# Minibinder design against the aliphatic amidase AmiE

The target is the archaeal aliphatic amidase AmiE, possibly a single domain of it: MRAALLQQTVLPCQDLKNLSQALYLASSALEMGAEILVYPELFLSGFCYEPKDRFWERGTRAFEELDPFRALAKDSDCLIIGSVRGGRSNLGFCLDRTGLKLRPKIHPFGEEKKHFDGGDSISPIATRWGRVGLEICYDLRFPEVARSLALQDADFLVTVAQFPAQREEQWRALSLARAIENQIPHLACNWAEGGGSMIISARGTVLAEAESGEEIIFGEVDLSERDQVRGEIPCFSDRRPEVY

The starting minibinder: MKNPKKAARRVADQVMSFSELGYSYSEILEMIEAIEERTKGDEEYSKAFKEETEEALEEYRKQ

Folding the sequences together gives this model.
């Protein structure tokens, strides 16, 4: 499966500029043969606490700002992954021709706690491309999130983030660890200001890595590798949950 | 970009579709200008995008 991570610039409270940028990047990635498009955390609104956030308060349909992406998913038969604000929730999403599926960010960070509630459940999203284990930014720091997704048969992990540039080494180390310890691929998409988006194999091999700034990276995700790696080093059958 | 004219027309159609959701002329223009700034180094894309948006945007301004 060909994945594209869209390391987009995200401008807080500039929904129309962000949307315009997102549409450009999606069209570019599709013309390069991507089947899976991954955006950063809150790629349309940014972290905006102003009362004029129009997307989540407008229209006759929930998430009208995603209508162009619904059209892309249908016309190009692709999977689109990101997060969007719904009321007091930061909602990770998978969007394909069958519709929109949502999972909340579990761990709001810092000032986010004033504006967002944390989610209360963790589960993969079933898609034609596999079971997506979706986590959001600060969730990356909690190994319990990715492990819970892996124990529920996630085929690959996706992290969508606005992880800060000064934490680049931690971003890289944690993203690698989540793939290695769970023995599944990891698509770790950061925003342009943070950089370092990565496509990581089930073995922990970095297949593609972005620098800082706006960039699209591409990689081939091989889901058959999970069973091979788990056969060689059977971490999951060797677990002792009666002890932990 | 493999097919910049196709990509530009797709994006133009998507941007102009927001007129049906009640977005103002100035809001649609803001989106168009963001795309034009991003793509100004790609002459084939820029030309196709401008061709697809100019008439539709002018018709919307009259409303």
């Amino acid at each position: 499966m060909r994945a594209a991570l869209l390391q987009q610039t995200v401008l807080p409270c500039q929904d129309l500029k962000n949307l315009s940028q997102a549409l450009y990047l999606a069209s570019s990635a599709l013309e390069m043969g991507a089947e899976i498009l991954v955006y950063p955390e809150l790629f349309l609104s940014g972290f905006c606490y102003e009362p004029k956030d129009r997307f989540w308060e407008r229209g006759t349909r929930a998430f009208e700002e995603l209508d162009p992406f619904r059209a892309l998913a249908k016309d190009s038969d692709c999977l689109i992954i990101g997060s969007v604000r719904g009321g007091r929730s930061n909602l990770g999403f998978c969007l394909d021709r069958t519709g929109l599926k949502l999972r909340p960010k579990i761990h709001p960070f810092g000032e986010e706690k004033k504006h967002f509630d944390g989610g209360d459940s963790i589960s993969p999203i079933a898609t034609r491309w596999g079971r997506v284990g979706l986590e959001i930014c600060y969730d990356l720091r909690f190994p319990e999130v990715a492990r819970s997704l892996a124990l529920q048969d996630a085929d690959f992990l996706v992290t969508v983030a606005q992880f800060p540039a000064q934490r680049e080494e931690q971003w890289r180390a944690l993203s690698l660890a989540r793939a290695i310890e769970n023995q599944i691929p990891h698509l770790a998409c950061n925003w342009a200001e943070g950089g370092g988006s990565m496509i990581i194999s089930a073995r922990g091999t970095v297949l593609a890595e972005a620098e800082s700034g706006e960039e699209i990276i591409f990689g081939e995700v091989d889901l058959s590798e999970r069973d091979q790696v788990r056969g060689e080093i059977p971490c999951f059958s060797d677990r002792r949950p009666e002890v932990y | 970009m493999k097919n910049p004219k196709k990509a530009a027309r797709r994006v133009a159609d998507q941007v102009m579709s927001f007129s049906e959701l009640g977005y103002s002329y100035s809001e649609i223009l803001e989106m168009i200008e963001a795309i034009e700034e991003r793509t100004k180094g790609d002459e084939e894309y820029s030309k196709a995008f401008k061709e697809e948006t100019e008439e539709a945007l002018e018709e919307y301004r009259k409303q």

All structures and binding outcomes described here are computational predictions, not measurements.

1. M1F is predicted to impair binding. In the starting design, M1 lies in the binder's N-terminal loop against target Y24, S28 and E31. With phenylalanine there, the binder cannot be placed reliably on the target. A rigid ring may fit this site less well than a flexible methionine, but there are no dependable new contacts to confirm it.

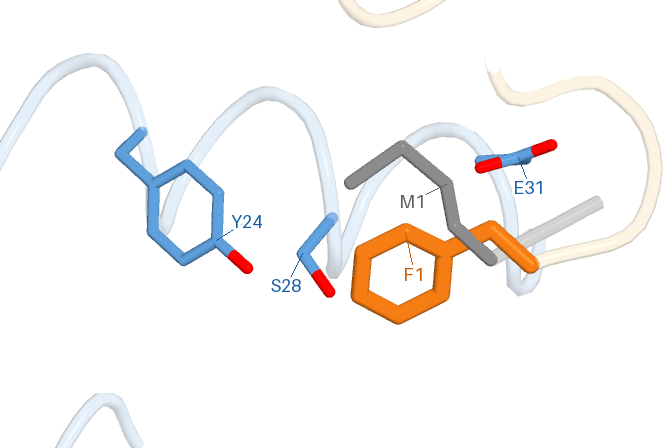
M1F beside target Y24, S28 and E31, with the old side chain in gray, the new one in orange and target residues in blue. Here and below, any dashes link polar atoms that lie close in one sampled model; only those that persist from model to model count as bonds in the text.

2. With Q14M+M31R, the modelled interface deteriorates. Binder Q14, in helix 1, meets target L23, P68 and L72 and hydrogen-bonds to the P68 backbone, while M31, in helix 2, rests on target L16 and L19. The candidate has no trustworthy pose. Putting a charge among leucines is plausibly costly, although neither mutation can be blamed individually.

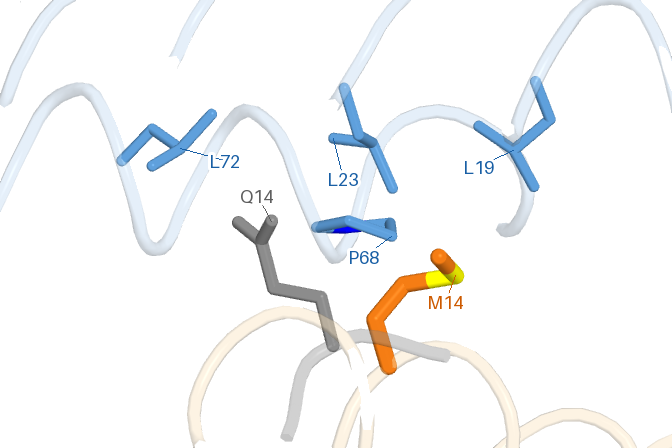
Q14M with target L19, L23, P68 and L72.

3. Predicted binding is reduced by K6V+L21I. Both positions are in binder helix 1, where K6 only grazes target E31 and L21 leans on target E64. The replacements branch at the β-carbon, which tends to disfavor a helix, but the candidate's placement is too uncertain to establish a cause.

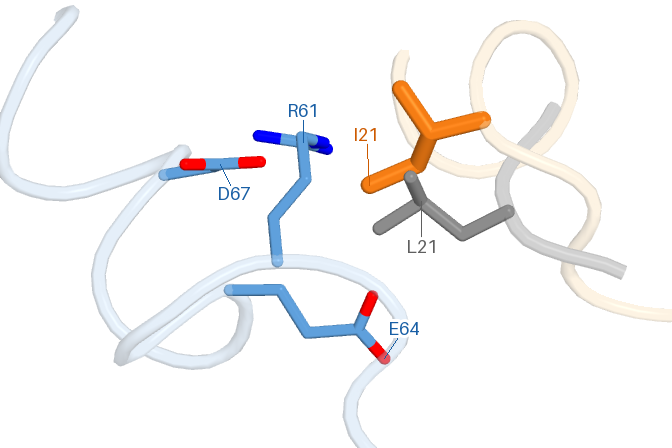
L21I with target R61, E64 and D67.

4. M1L+V11P is predicted to impair binding, and no reliable pose emerges. Besides altering the N-terminal contact, it replaces binder V11, which touches target L23 from within helix 1. Proline lacks the amide hydrogen needed for helical hydrogen bonding and is the likelier culprit, though the two effects are not separated.

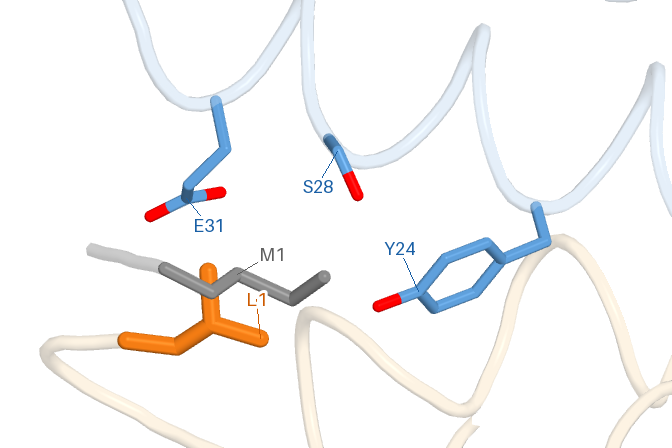
M1L with target Y24, S28 and E31.

5. The modelled interface deteriorates with K2E. Binder K2, in the N-terminal loop, makes only marginal contact with target E31. Reversing its charge could create repulsion there, but the candidate's binding mode remains undefined. The starting design is still the best design so far.

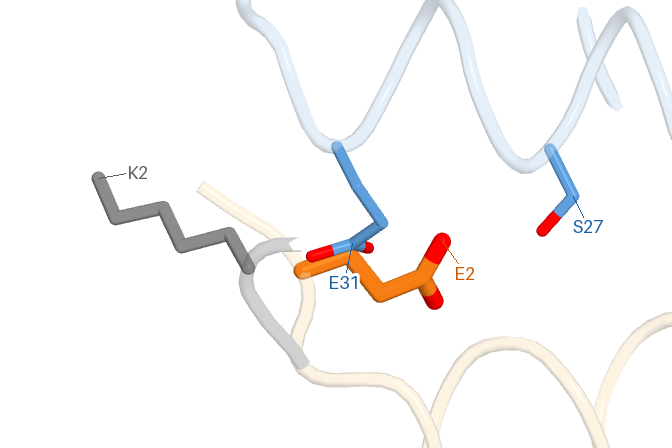
K2E, laid onto the earlier design's pose, with target S27 and E31.

6. M31I is predicted to improve binding greatly. The methionine touches target L16 and L19 and makes a backbone hydrogen bond to target S20, whereas isoleucine keeps only L16. Elsewhere, binder A7 gains target S27 and E31, and binder F18 gains target L23, while binder R10 and Q14 lose some packing. The local contacts do not explain the gain, but the compact side chain may let the helices seat differently. The mutation is carried forward.

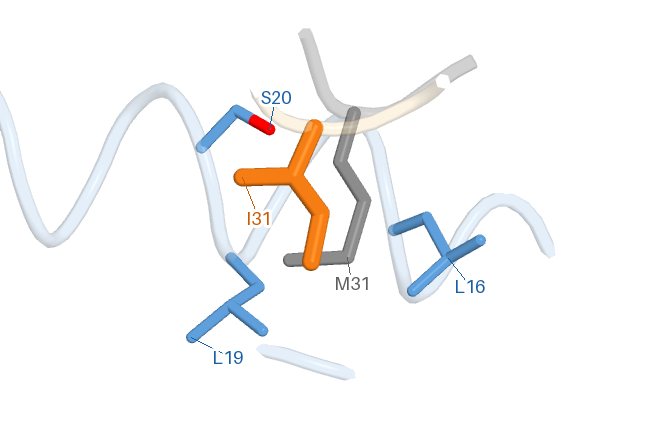
M31I with target L16, L19 and S20.

7. With R38L, the modelled interface improves. From binder helix 2, arginine lies against target Q21 and Y24, hydrogen-bonds to Q21 and forms a salt bridge with target E214. Leucine retains just the packing on Q21, and binder M1 picks up contact with target E31. The polar links are evidently dispensable, perhaps because they barely repay the cost of desolvating and ordering an arginine. L38 joins the best design so far.

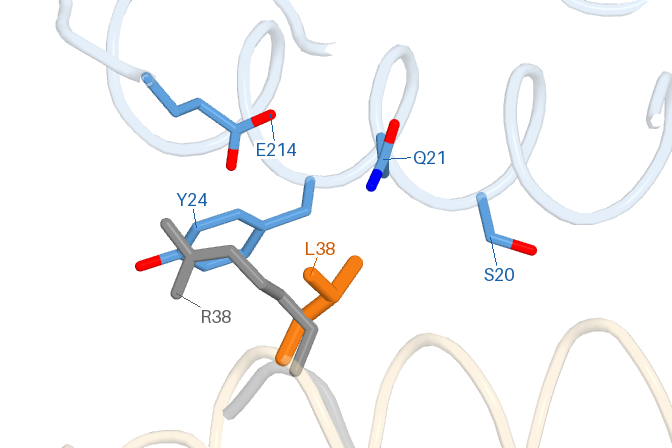
R38L with target S20, Q21, Y24 and E214.

8. Predicted binding is improved by A34N. Alanine, in binder helix 2, scarcely reaches target S20. Asparagine lies against target K17 and S20 and hydrogen-bonds to the serine, although binder Y23 loses contact with target L16. A neutral amide seems well matched to this polar patch, and the mutation is kept.

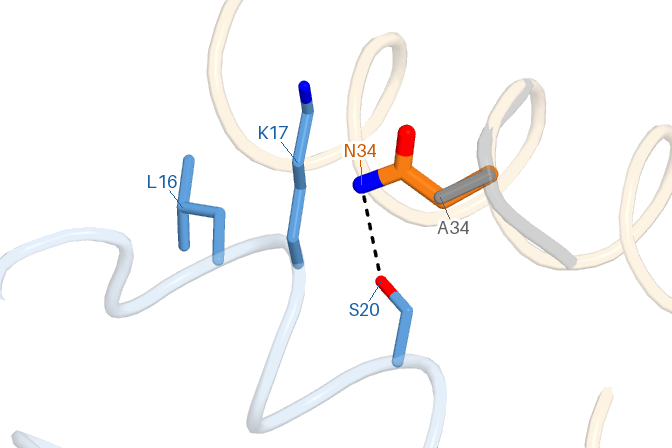
A34N with target L16, K17 and S20.

9. Q14L leaves predicted binding essentially unchanged. The binder gives up its glutamine's hydrogen bond to the target P68 backbone, and leucine settles against target L72. Binder L38 gains target S20, but the packing of binder N3 on target E31 and a backbone hydrogen bond from binder G22 to target R58 disappear. Gains and losses may cancel, and Q14 stays.

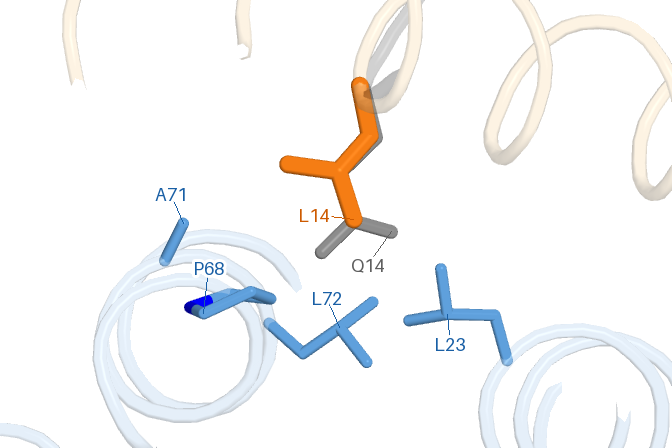
Q14L with target L23, P68, A71 and L72.

10. Y23W is predicted to impair binding. Binder Y23, in the loop between helices 1 and 2, contacts target L19, R58 and P68. Tryptophan keeps L19 and P68 but exchanges R58 for target F55. Binder Q14 gains target L72, while binder L21 loses P68 and G22 loses its hydrogen bond to R58. The larger ring appears to unsettle the loop, and tyrosine is retained.

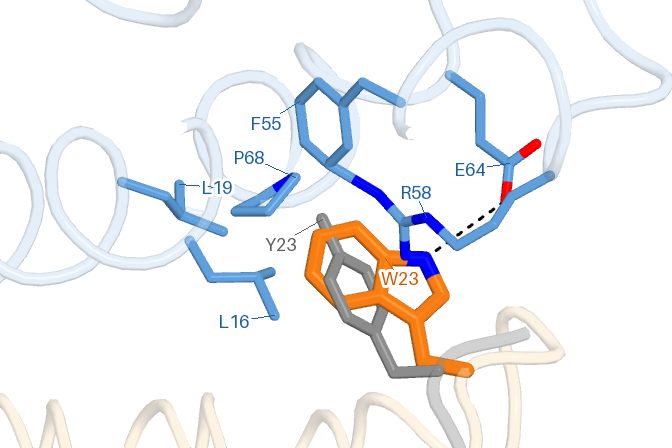
Y23W with target L16, L19, F55, R58, E64 and P68.

11. The modelled interface deteriorates with N34T. Threonine still touches target S20, but both the hydrogen bond to it and the contact with target K17 are gone. Being polar is apparently insufficient at this binder position, where the side chain probably also needs asparagine's reach.

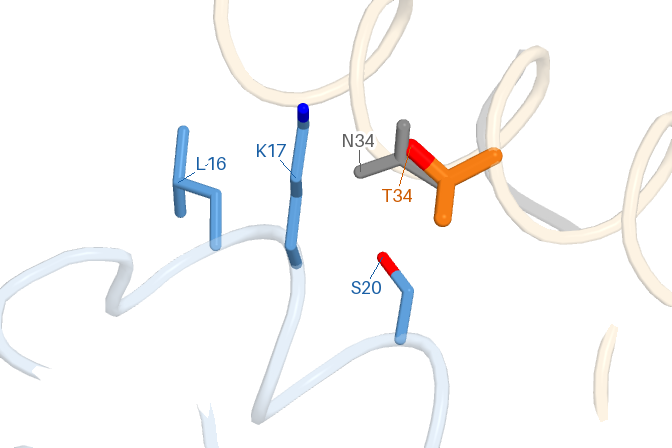
N34T with target L16, K17 and S20.

12. For L38Y, predicted binding is about the same. Tyrosine extends the binder's contact from target Q21 to Y24 and E214, and hydrogen-bonds to the glutamate. As with arginine, reaching E214 brings no net advantage over leucine, so L38 remains.

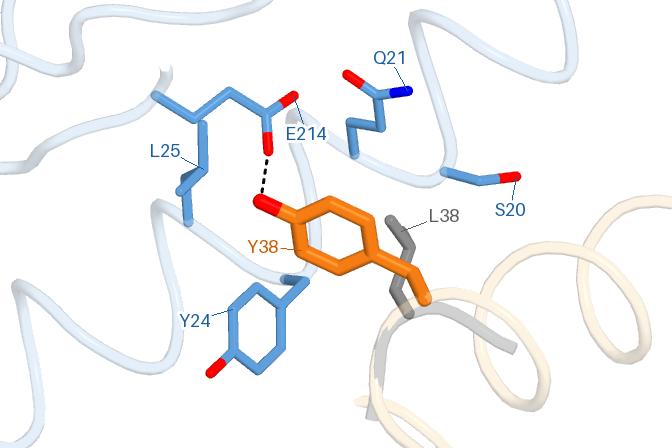
L38Y with target S20, Q21, Y24, L25 and E214.

13. Y45Q is predicted to impair binding severely. In the best design so far, binder Y45 extends from helix 3 to rest against target Y24 and hydrogen-bond to target S27. Glutamine offers only a hydrogen bond to Y24. Binder I35 and L38 gain contact with Y24, and A7 trades packing on S27 for a backbone hydrogen bond, but N34 loses target K17. The size of the loss suggests that the tyrosine, with its ring and hydroxyl, anchors this region, and it stays in place.

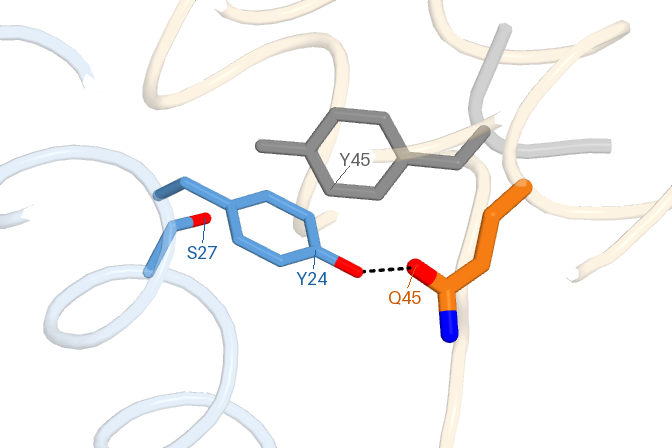
Y45Q with target Y24 and S27.

14. With N34D, predicted binding is reduced. Aspartate preserves the packing and hydrogen bond at target S20 and forms a salt bridge with target K17, yet binder G22 loses its hydrogen bond to target R58. The local contacts look favorable and do not account for the result. The cost of desolvating a carboxylate may contribute, and asparagine is retained.

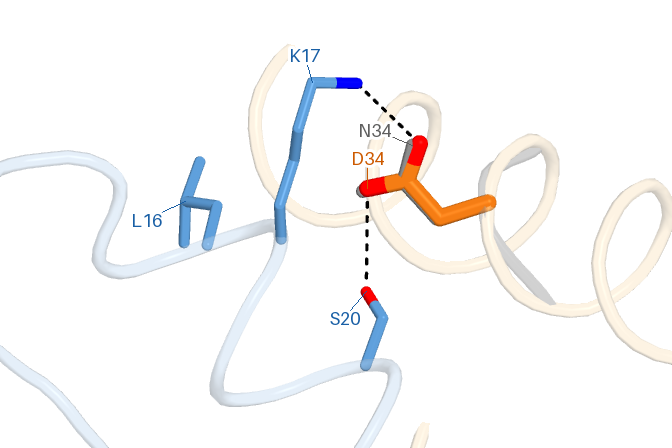
N34D with target L16, K17 and S20.

15. R10M+L38I is predicted to improve binding. Binder R10, in helix 1, has no stable partner by this stage, whereas methionine reaches target S27 and L30. Isoleucine broadens the packing at binder position 38 from target Q21 to include S20 and Y24. Binder K2 gains a backbone hydrogen bond to target E31, and Q14 loses its bond to the target P68 backbone. Either added nonpolar contact could explain the gain, and the pair is carried forward together.

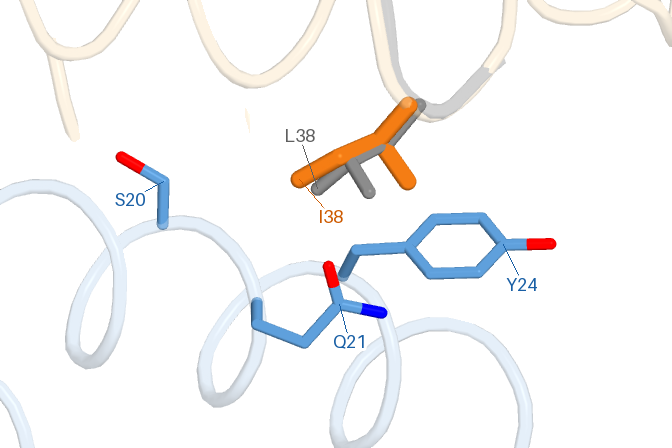
L38I with target S20, Q21 and Y24.

16. N3D makes no appreciable difference to the modelled interface. Both residues, in the binder's N-terminal loop, touch target E31 and hydrogen-bond to it through the backbone. That bond needs no particular side chain, which may explain why the added charge is tolerated. N3 is kept.

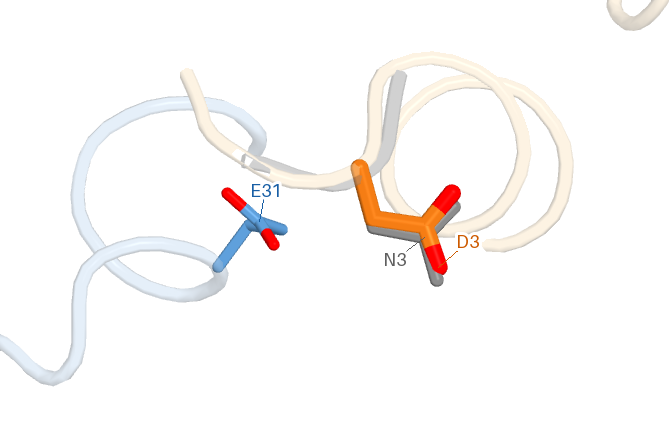
N3D with target E31.

The best design overall is candidate 15, which differs from the start by R10M+M31I+A34N+R38I. Its predicted binding is greatly improved and its interface is modelled with confidence: MKNPKKAARMVADQVMSFSELGYSYSEILEIIENIEEITKGDEEYSKAFKEETEEALEEYRKQ

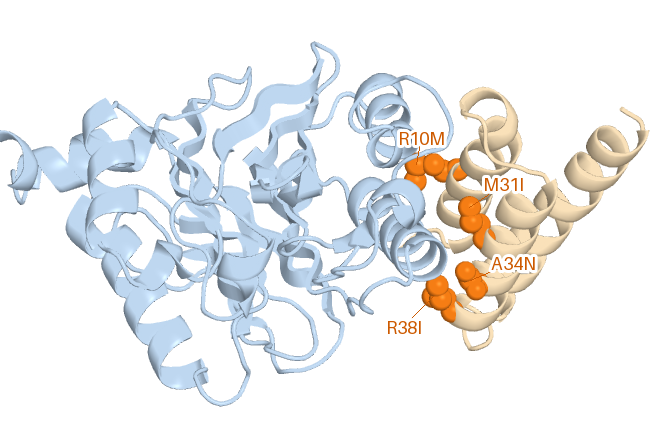
The final complex, with the target in pale blue, the binder in pale orange and side chains that differ from the start as orange spheres.

The predictions favor a binder that covers the target's helical face from L16 to E31 with mostly nonpolar side chains and a few well-placed hydrogen bonds. On the binder, the clearest preferences are isoleucine at 31 against target L16 and tyrosine at 45 against target Y24 and S27. Position 34 favors a neutral amide that reaches target K17 and S20, and position 23 favors tyrosine over tryptophan beside target L19, R58 and P68. Position 38 does well with an uncharged side chain on target Q21, and the best design pairs isoleucine there with methionine at 10, near target S27 and L30. Binder positions 3 and 14 tolerate the individual substitutions tried.

The predictions argue against replacing binder Y45 with glutamine, enlarging Y23, or putting threonine or aspartate at 34. M1F, K2E and proline in helix 1 also warrant caution, though that evidence comes from uncertain poses and, for proline, a paired mutation. Salt bridges are not worth pursuing for their own sake here, since the designs forming them with target K17 or E214 fall behind uncharged alternatives in predicted binding.